# Minibinder design against a Halohasta output domain

A methionine, with its flexible and water-avoiding side chain, sits where a loop meets a strand in the target, a halobacterial output domain-containing protein from Halohasta. The starting 83-residue minibinder paired its first strand with that strand and laid its first helix against a neighbouring target helix.

Target sequence: MIEDLSPTPADSTGTQTHSFTPSADQSIDVSIIRAVASVSGVDPLSLEPRLYDVVDPDALKRLLNSASSEMRITFLFGVYEVSVTGDGHIFVRDDTTAVQ

Starting binder: QNASFSSAPATITLPPGELDSERIFDSIYLIFARPGEVSAFARQIRELIKRNPSKRRRVLRIMRRIAKRYGDEYEFERFLREA

Co-folded model of the target and the binder:
Amino acid sequence: MIEDLSPTPADSTGTQTHSFTPSADQSIDVSIIRAVASVSGVDPLSLEPRLYDVVDPDALKRLLNSASSEMRITFLFGVYEVSVTGDGHIFVRDDTTAVQ
Amino acid sequence: QNASFSSAPATITLPPGELDSERIFDSIYLIFARPGEVSAFARQIRELIKRNPSKRRRVLRIMRRIAKRYGDEYEFERFLREA
């Protein structure tokens, strides 16, 4: 089995999107870090790249404080596509699972 | 129609009713222009205006105020007019 791989049937689980509701007591940058760490299965303190190197967290917080729930920002965070809506919901698409 | 602002690695999509919100454009400016990318951002504003000509005055008024706030008004205007 391990060394005898047959062509698999069409895989219906292409891209998974994981959704997270941010805590009211937690800043959006921490919520994003925890969401991505949860999807990747690593300690948030060990997560690379750093969020700061990807997007300005203070500007992101200000944007989300100003926007309607219909606003959306999407960015790449390592191998993940992260989307945040104006009401603070976070969606993490695990692009490494797209090959499943 | 929604407006989009994009610079690697980010994209922001706004509903049409927010194209006259100075607070939102201020935050977008901080994300896309302030990291030394004023020229790239000015080109995105040109494209936004081309696709939304009826909003030209409103967007330019807002963006000029924002660029002045951050000390970039001359640079922004220069790149807004360039090719």

All structures and outcomes here were computed, and none came from measurement. Each variant was built on and compared with the template, meaning the best design up to that point.

## The target's Leu63 and the Ser68–Met71 loop

The predicted effect of S27Y on binding was negative. Ser27, in the binder's first helix, had rested on target Leu63 and hydrogen-bonded to its backbone. The variant had no reliable pose, perhaps because a tyrosine ring was too bulky to fit between the helices.

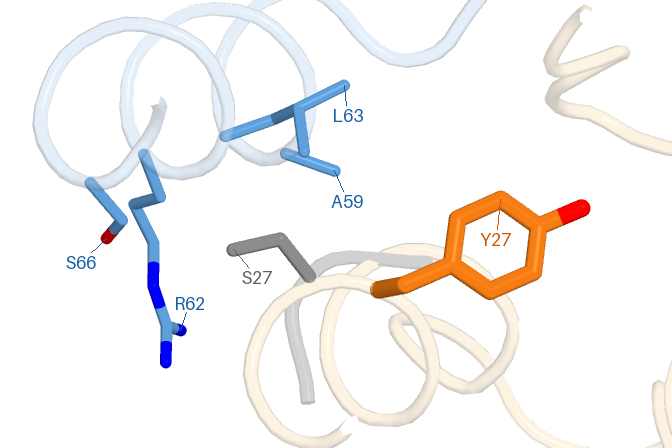
S27Y laid onto the earlier pose near target Ala59, Arg62, Leu63 and Ser66, with the old side chain gray, the new one orange and target residues blue. These views use one predicted model apiece and draw its polar contacts as dashes; the text counts only contacts that most of the models share.

The L14F variant was predicted to be a worse binder than the template. Leu14, in the loop after the binder's strand, had packed against target Met71. Phenylalanine is also hydrophobic, but the complex could not be modelled confidently, suggesting that a rigid ring suited this spot less well.

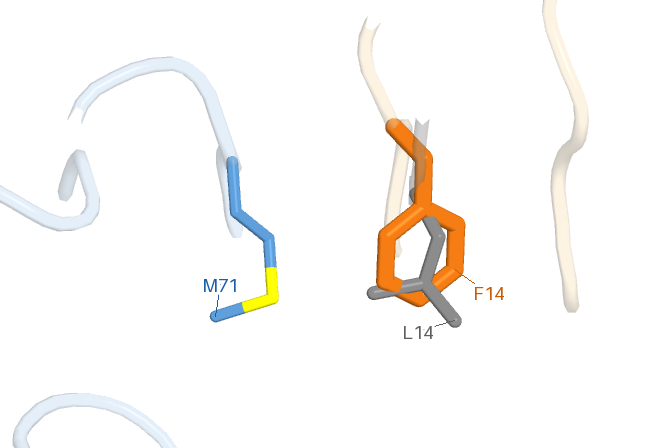
L14F beside target Met71.

Following T11H+P15W+L30F, the complex showed impaired binding in the prediction, with no dependable arrangement. On the binder, Thr11 had paired backbones with target Thr74, loop residue Pro15 had touched target Glu70, and helical Leu30 had covered target Ala59. Each edit added an aromatic ring, so crowding was plausible, though no single edit could be blamed.

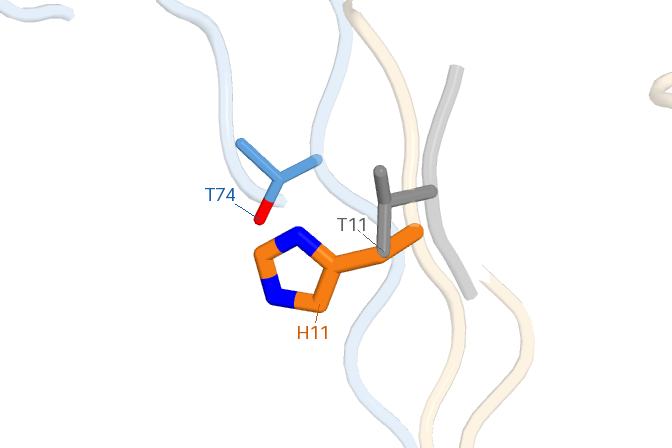
T11H beside target Thr74.

With I12E+E18V+S27I, modelled binding dropped and the pose became uncertain. The binder's Ile12 had nestled among target Leu63, Met71 and Ile73, a poor environment for a charge. Valine could not reproduce the polar side chain of Glu18, which had hydrogen-bonded to target Ser68, and isoleucine added bulk facing target Leu63. Any of these might have contributed.

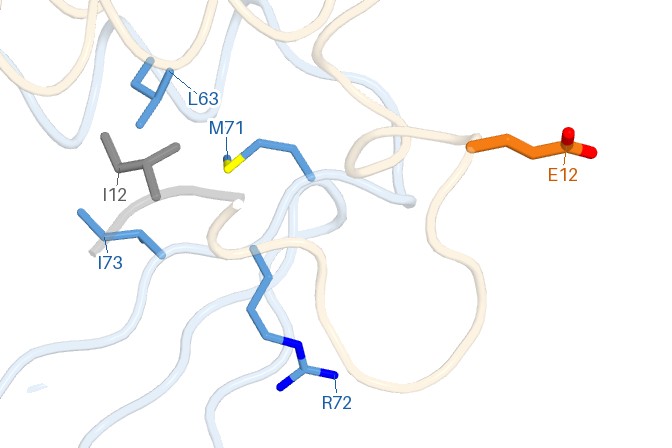
I12E laid onto the earlier pose among target Leu63, Met71, Arg72 and Ile73.

Predicted affinity for the E18Q variant went down, again without a trustworthy pose. Binder loop residue Glu18 had hydrogen-bonded to both the backbone and side chain of target Ser68. Glutamine is nearly the same size but uncharged, so those bonds may have relied on a carboxylate. The starting design remained the template.

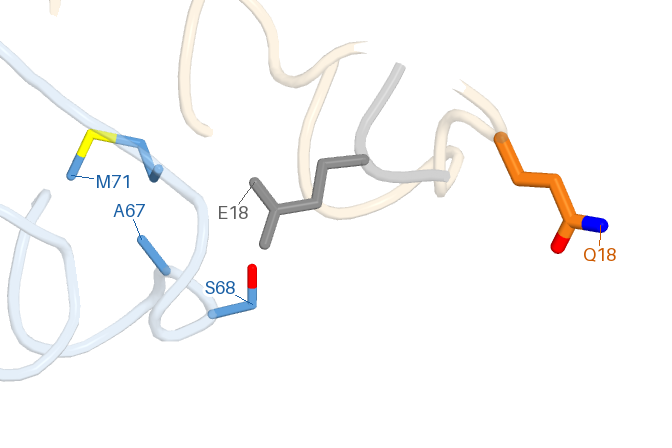
E18Q laid onto the earlier pose near target Ala67, Ser68 and Met71.

## The binder's first helix and N-terminus

The predicted effect of T13V+I24V+P35R on binding was strongly positive, and this variant became the template. The binder's Val13 kept its backbone bond to target Arg72 and now also packed against that residue. Val24 covered target Ser66 and Ala67, as isoleucine had. Where Pro35 had made no lasting contact, Arg35 reached from the helix to lie on target Val54 and hydrogen-bond to the backbones of Val54 and Leu76.

Nearby, binder Ile28 and Ile31 gained contacts with target Leu63 and Leu60 respectively, while binder Ile12 lost its contact with Leu63 and Ser27 its hydrogen bond. Arginine's long reach and ability to donate hydrogen bonds offered an attractive explanation, but the edits were never tested separately.

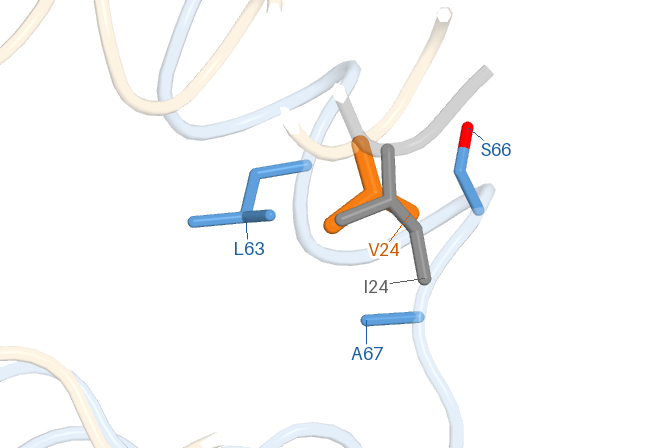
I24V near target Leu63, Ser66 and Ala67.

The A3F variant was a worse binder than the template in the prediction. Neither alanine nor phenylalanine at this N-terminal loop position touched the target steadily. Contacts shifted elsewhere, with binder Ala10, Ile28 and Leu30 losing their packing while Ile12 and Ser27 gained some. The contacts did not explain how so distant an edit acted.

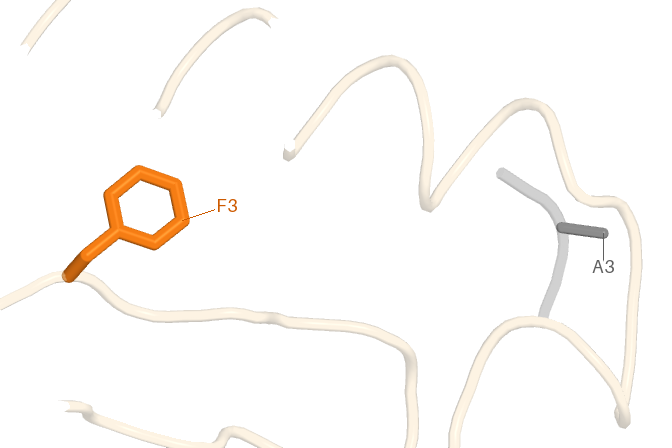
A3F, with the old binder laid onto the new pose and no target residue close enough to draw.

Following I31E+R34D+R35A, predicted binding was severely impaired and no convincing pose remained. The binder's Ile31 had filled a hydrophobic patch formed by target Val55, Ala59, Leu60 and Ile73. Its Arg34 had bonded to the backbone of target Tyr52 and lain against Tyr52, Val55 and Asp56. The edits probably hurt by putting charge into that patch, bringing an acid near Asp56 and removing the reach of binder Arg35, in unknown proportions.

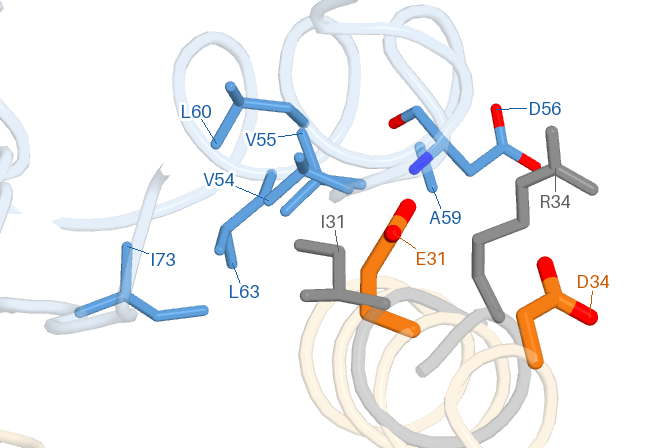
I31E and R34D laid onto the earlier pose near target Val54, Val55, Asp56, Ala59, Leu60, Leu63 and Ile73.

## The Ser68 loop and the paired strands

With E18D, modelled binding rose, and the edit was carried into the template. Binder Asp18 preserved both the hydrogen bonds to target Ser68 and the packing on Ala67 and Ser68, while binder Pro15 gained contact with target Met71. A shorter side chain may have drawn the loop closer while keeping the carboxylate that glutamine had lacked.

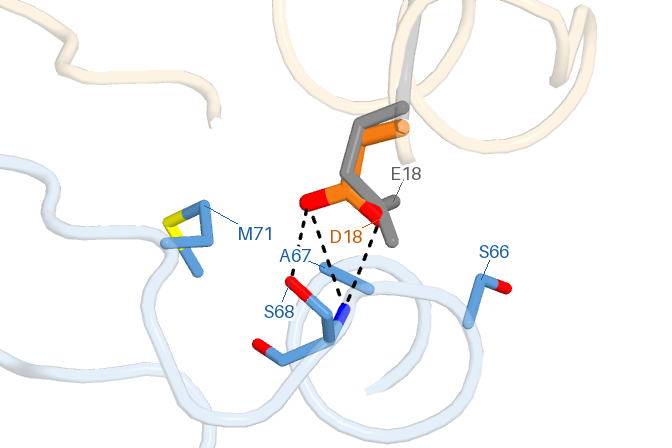
E18D near target Ser66, Ala67, Ser68 and Met71.

Predicted affinity for the I12V variant stayed about the same, so the template kept isoleucine. That strand residue had packed against target Met71 and Ile73, whereas valine only grazed them and Arg72. A slightly smaller hydrophobic side chain appeared tolerable.

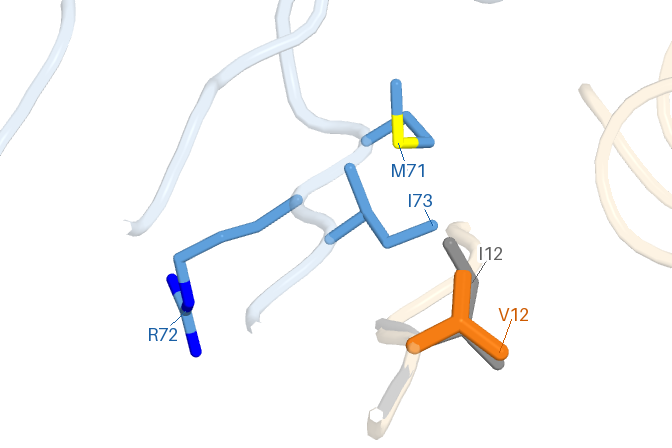
I12V near target Met71, Arg72 and Ile73.

The predicted effect of R23E on binding was roughly neutral. Arg23, in the binder's first helix, had just brushed target Ser66. Glutamate packed against it and formed a salt bridge with target Arg62. Exposed charge pairs compete with water, which may be why this one brought no clear gain. The edit was not kept.

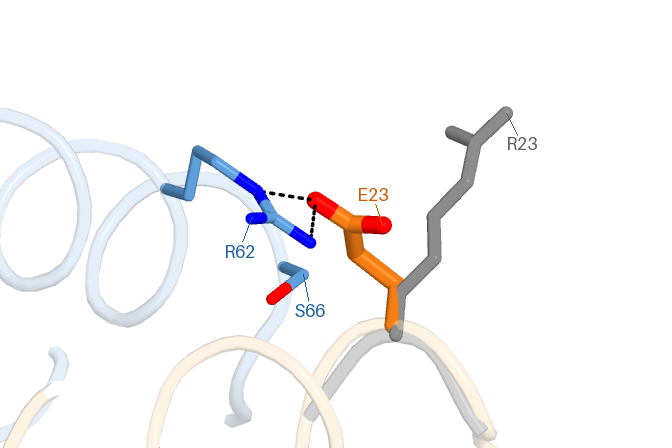
R23E beside target Arg62 and Ser66.

The T11G+I12V+S54R variant was predicted to be a far worse binder than the template. The binder's Gly11 still paired with target Thr74, Val12 still met target Met71 and Ile73, and position 54, in its third helix, stayed off the interface. Despite new hydrogen bonds elsewhere, binder Ala10, Leu14 and Ile31 lost contact with target Phe75, Met71 and Leu60, respectively. Since I12V alone had been neutral, a strand loosened by glycine was a reasonable suspect, though S54R or the combination could not be excluded.

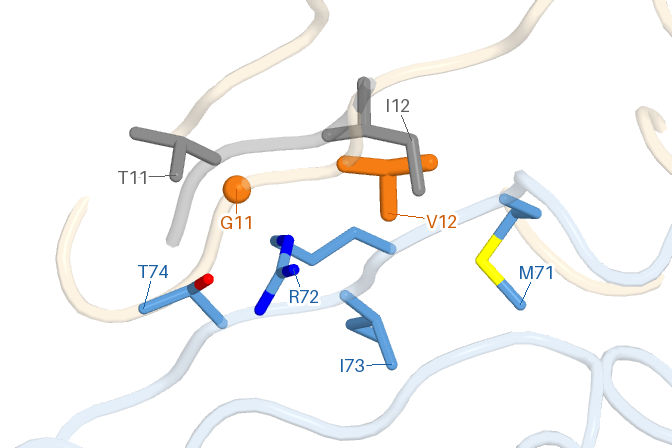
I12V and T11G along target Met71, Arg72, Ile73 and Thr74.

## The rim of the site

Following R34Y, the complex showed essentially unchanged binding in the prediction, and the template stood. Like arginine, binder Tyr34 hydrogen-bonded to the backbone of target Tyr52, and its ring lay against Tyr52, Val55 and Asp56. Binder Arg35, however, lost its bond to target Leu76, possibly offsetting that packing. A positive charge seemed unnecessary at position 34.

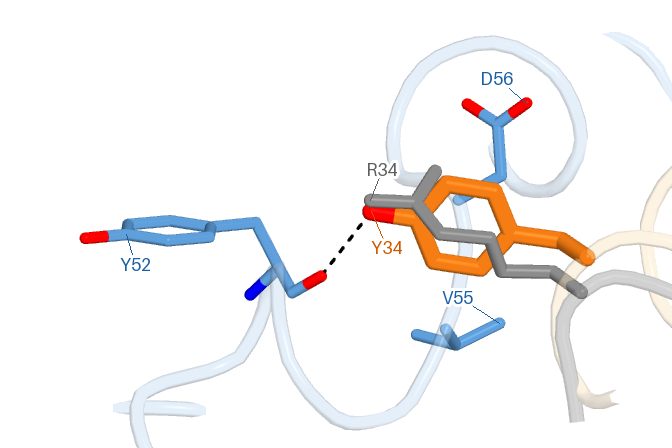
R34Y near target Tyr52, Val55 and Asp56.

With S6P, modelled binding held about steady. Ser6, in the binder's N-terminal loop, had only skimmed target Leu76, and proline made no persistent contact. There was apparently little to lose here, and the edit was not adopted.

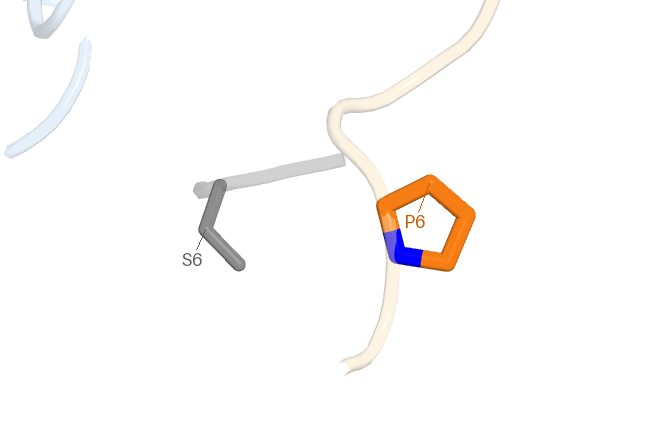
S6P, with the old binder laid onto the new pose and no target residue close enough to draw.

Predicted affinity for the D18Y+I31V+R34V variant went down sharply, and its pose was unreliable. The edits swapped the binder's carboxylate at target Ser68 for a bulky ring, trimmed the side chain covering target Ala59, Leu60 and Ile73, and put a short nonpolar residue opposite target Tyr52. Losing the acid fitted the E18Q result, but the contributions could not be separated.

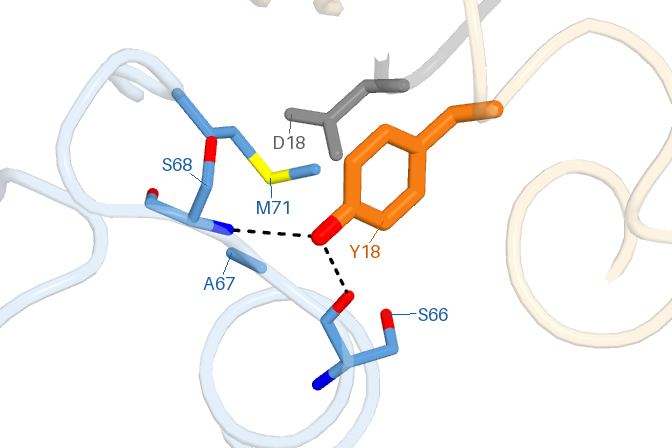
D18Y near target Ser66, Ala67, Ser68 and Met71.

The predicted effect of L14Y+V24I+R34P on binding was strongly negative, with no credible pose. Binder Leu14 again gave way to a ring beside target Met71. Proline removed the arginine that bonded to target Tyr52 and may have distorted the binder's helix. Ile24 seemed a less likely cause, having sat on target Ser66 and Ala67 in the starting design, but none of these edits was isolated.

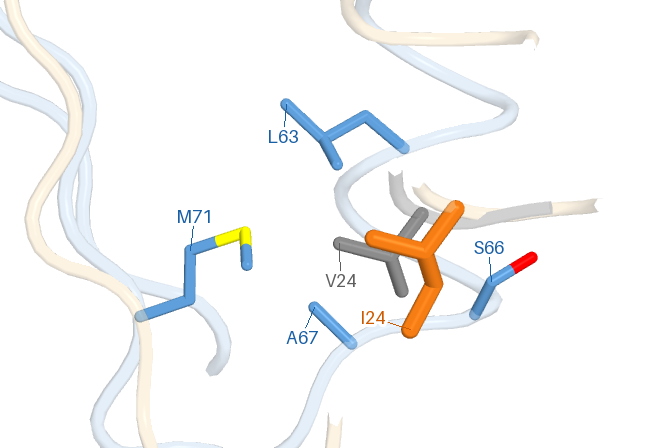
V24I near target Leu63, Ser66, Ala67 and Met71.

## The whole interface

The best design carried T13V+E18D+I24V+P35R. It was predicted to bind far better than the start, with a confidently modelled interface.

Final binder: QNASFSSAPATIVLPPGDLDSERVFDSIYLIFARRGEVSAFARQIRELIKRNPSKRRRVLRIMRRIAKRYGDEYEFERFLREA

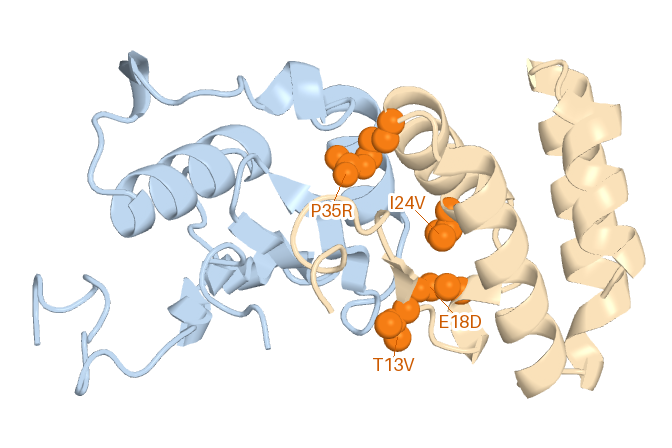
The final complex, with the target pale blue, the binder pale orange and side chains that differ from the start as orange spheres.

The predictions favored a binder strand paired with target Arg72 and Thr74 through positions 13 and 11, with isoleucine or valine at 12 and leucine at 14 against target Met71. They favored an acid at binder position 18 for target Ser68, and aspartate over glutamate.

Along the binder's helix, the preferred pattern was a small residue at 27 and aliphatic side chains at 24, 28, 30 and 31, covering the target surface from Ala59 to Ala67 and reaching Ile73. Long hydrogen-bond donors met the target backbone: arginine or tyrosine at 34 for Tyr52, and arginine at 35 for Val54 and Leu76, although Arg35 was introduced only alongside other edits.

The predictions argued against aromatic rings at binder positions 3, 14 and 27, and against losing the acid at 18. Less firmly, because the evidence came from combined edits, they disfavored charges at 12 and 31, glycine in the paired strand and proline at 34.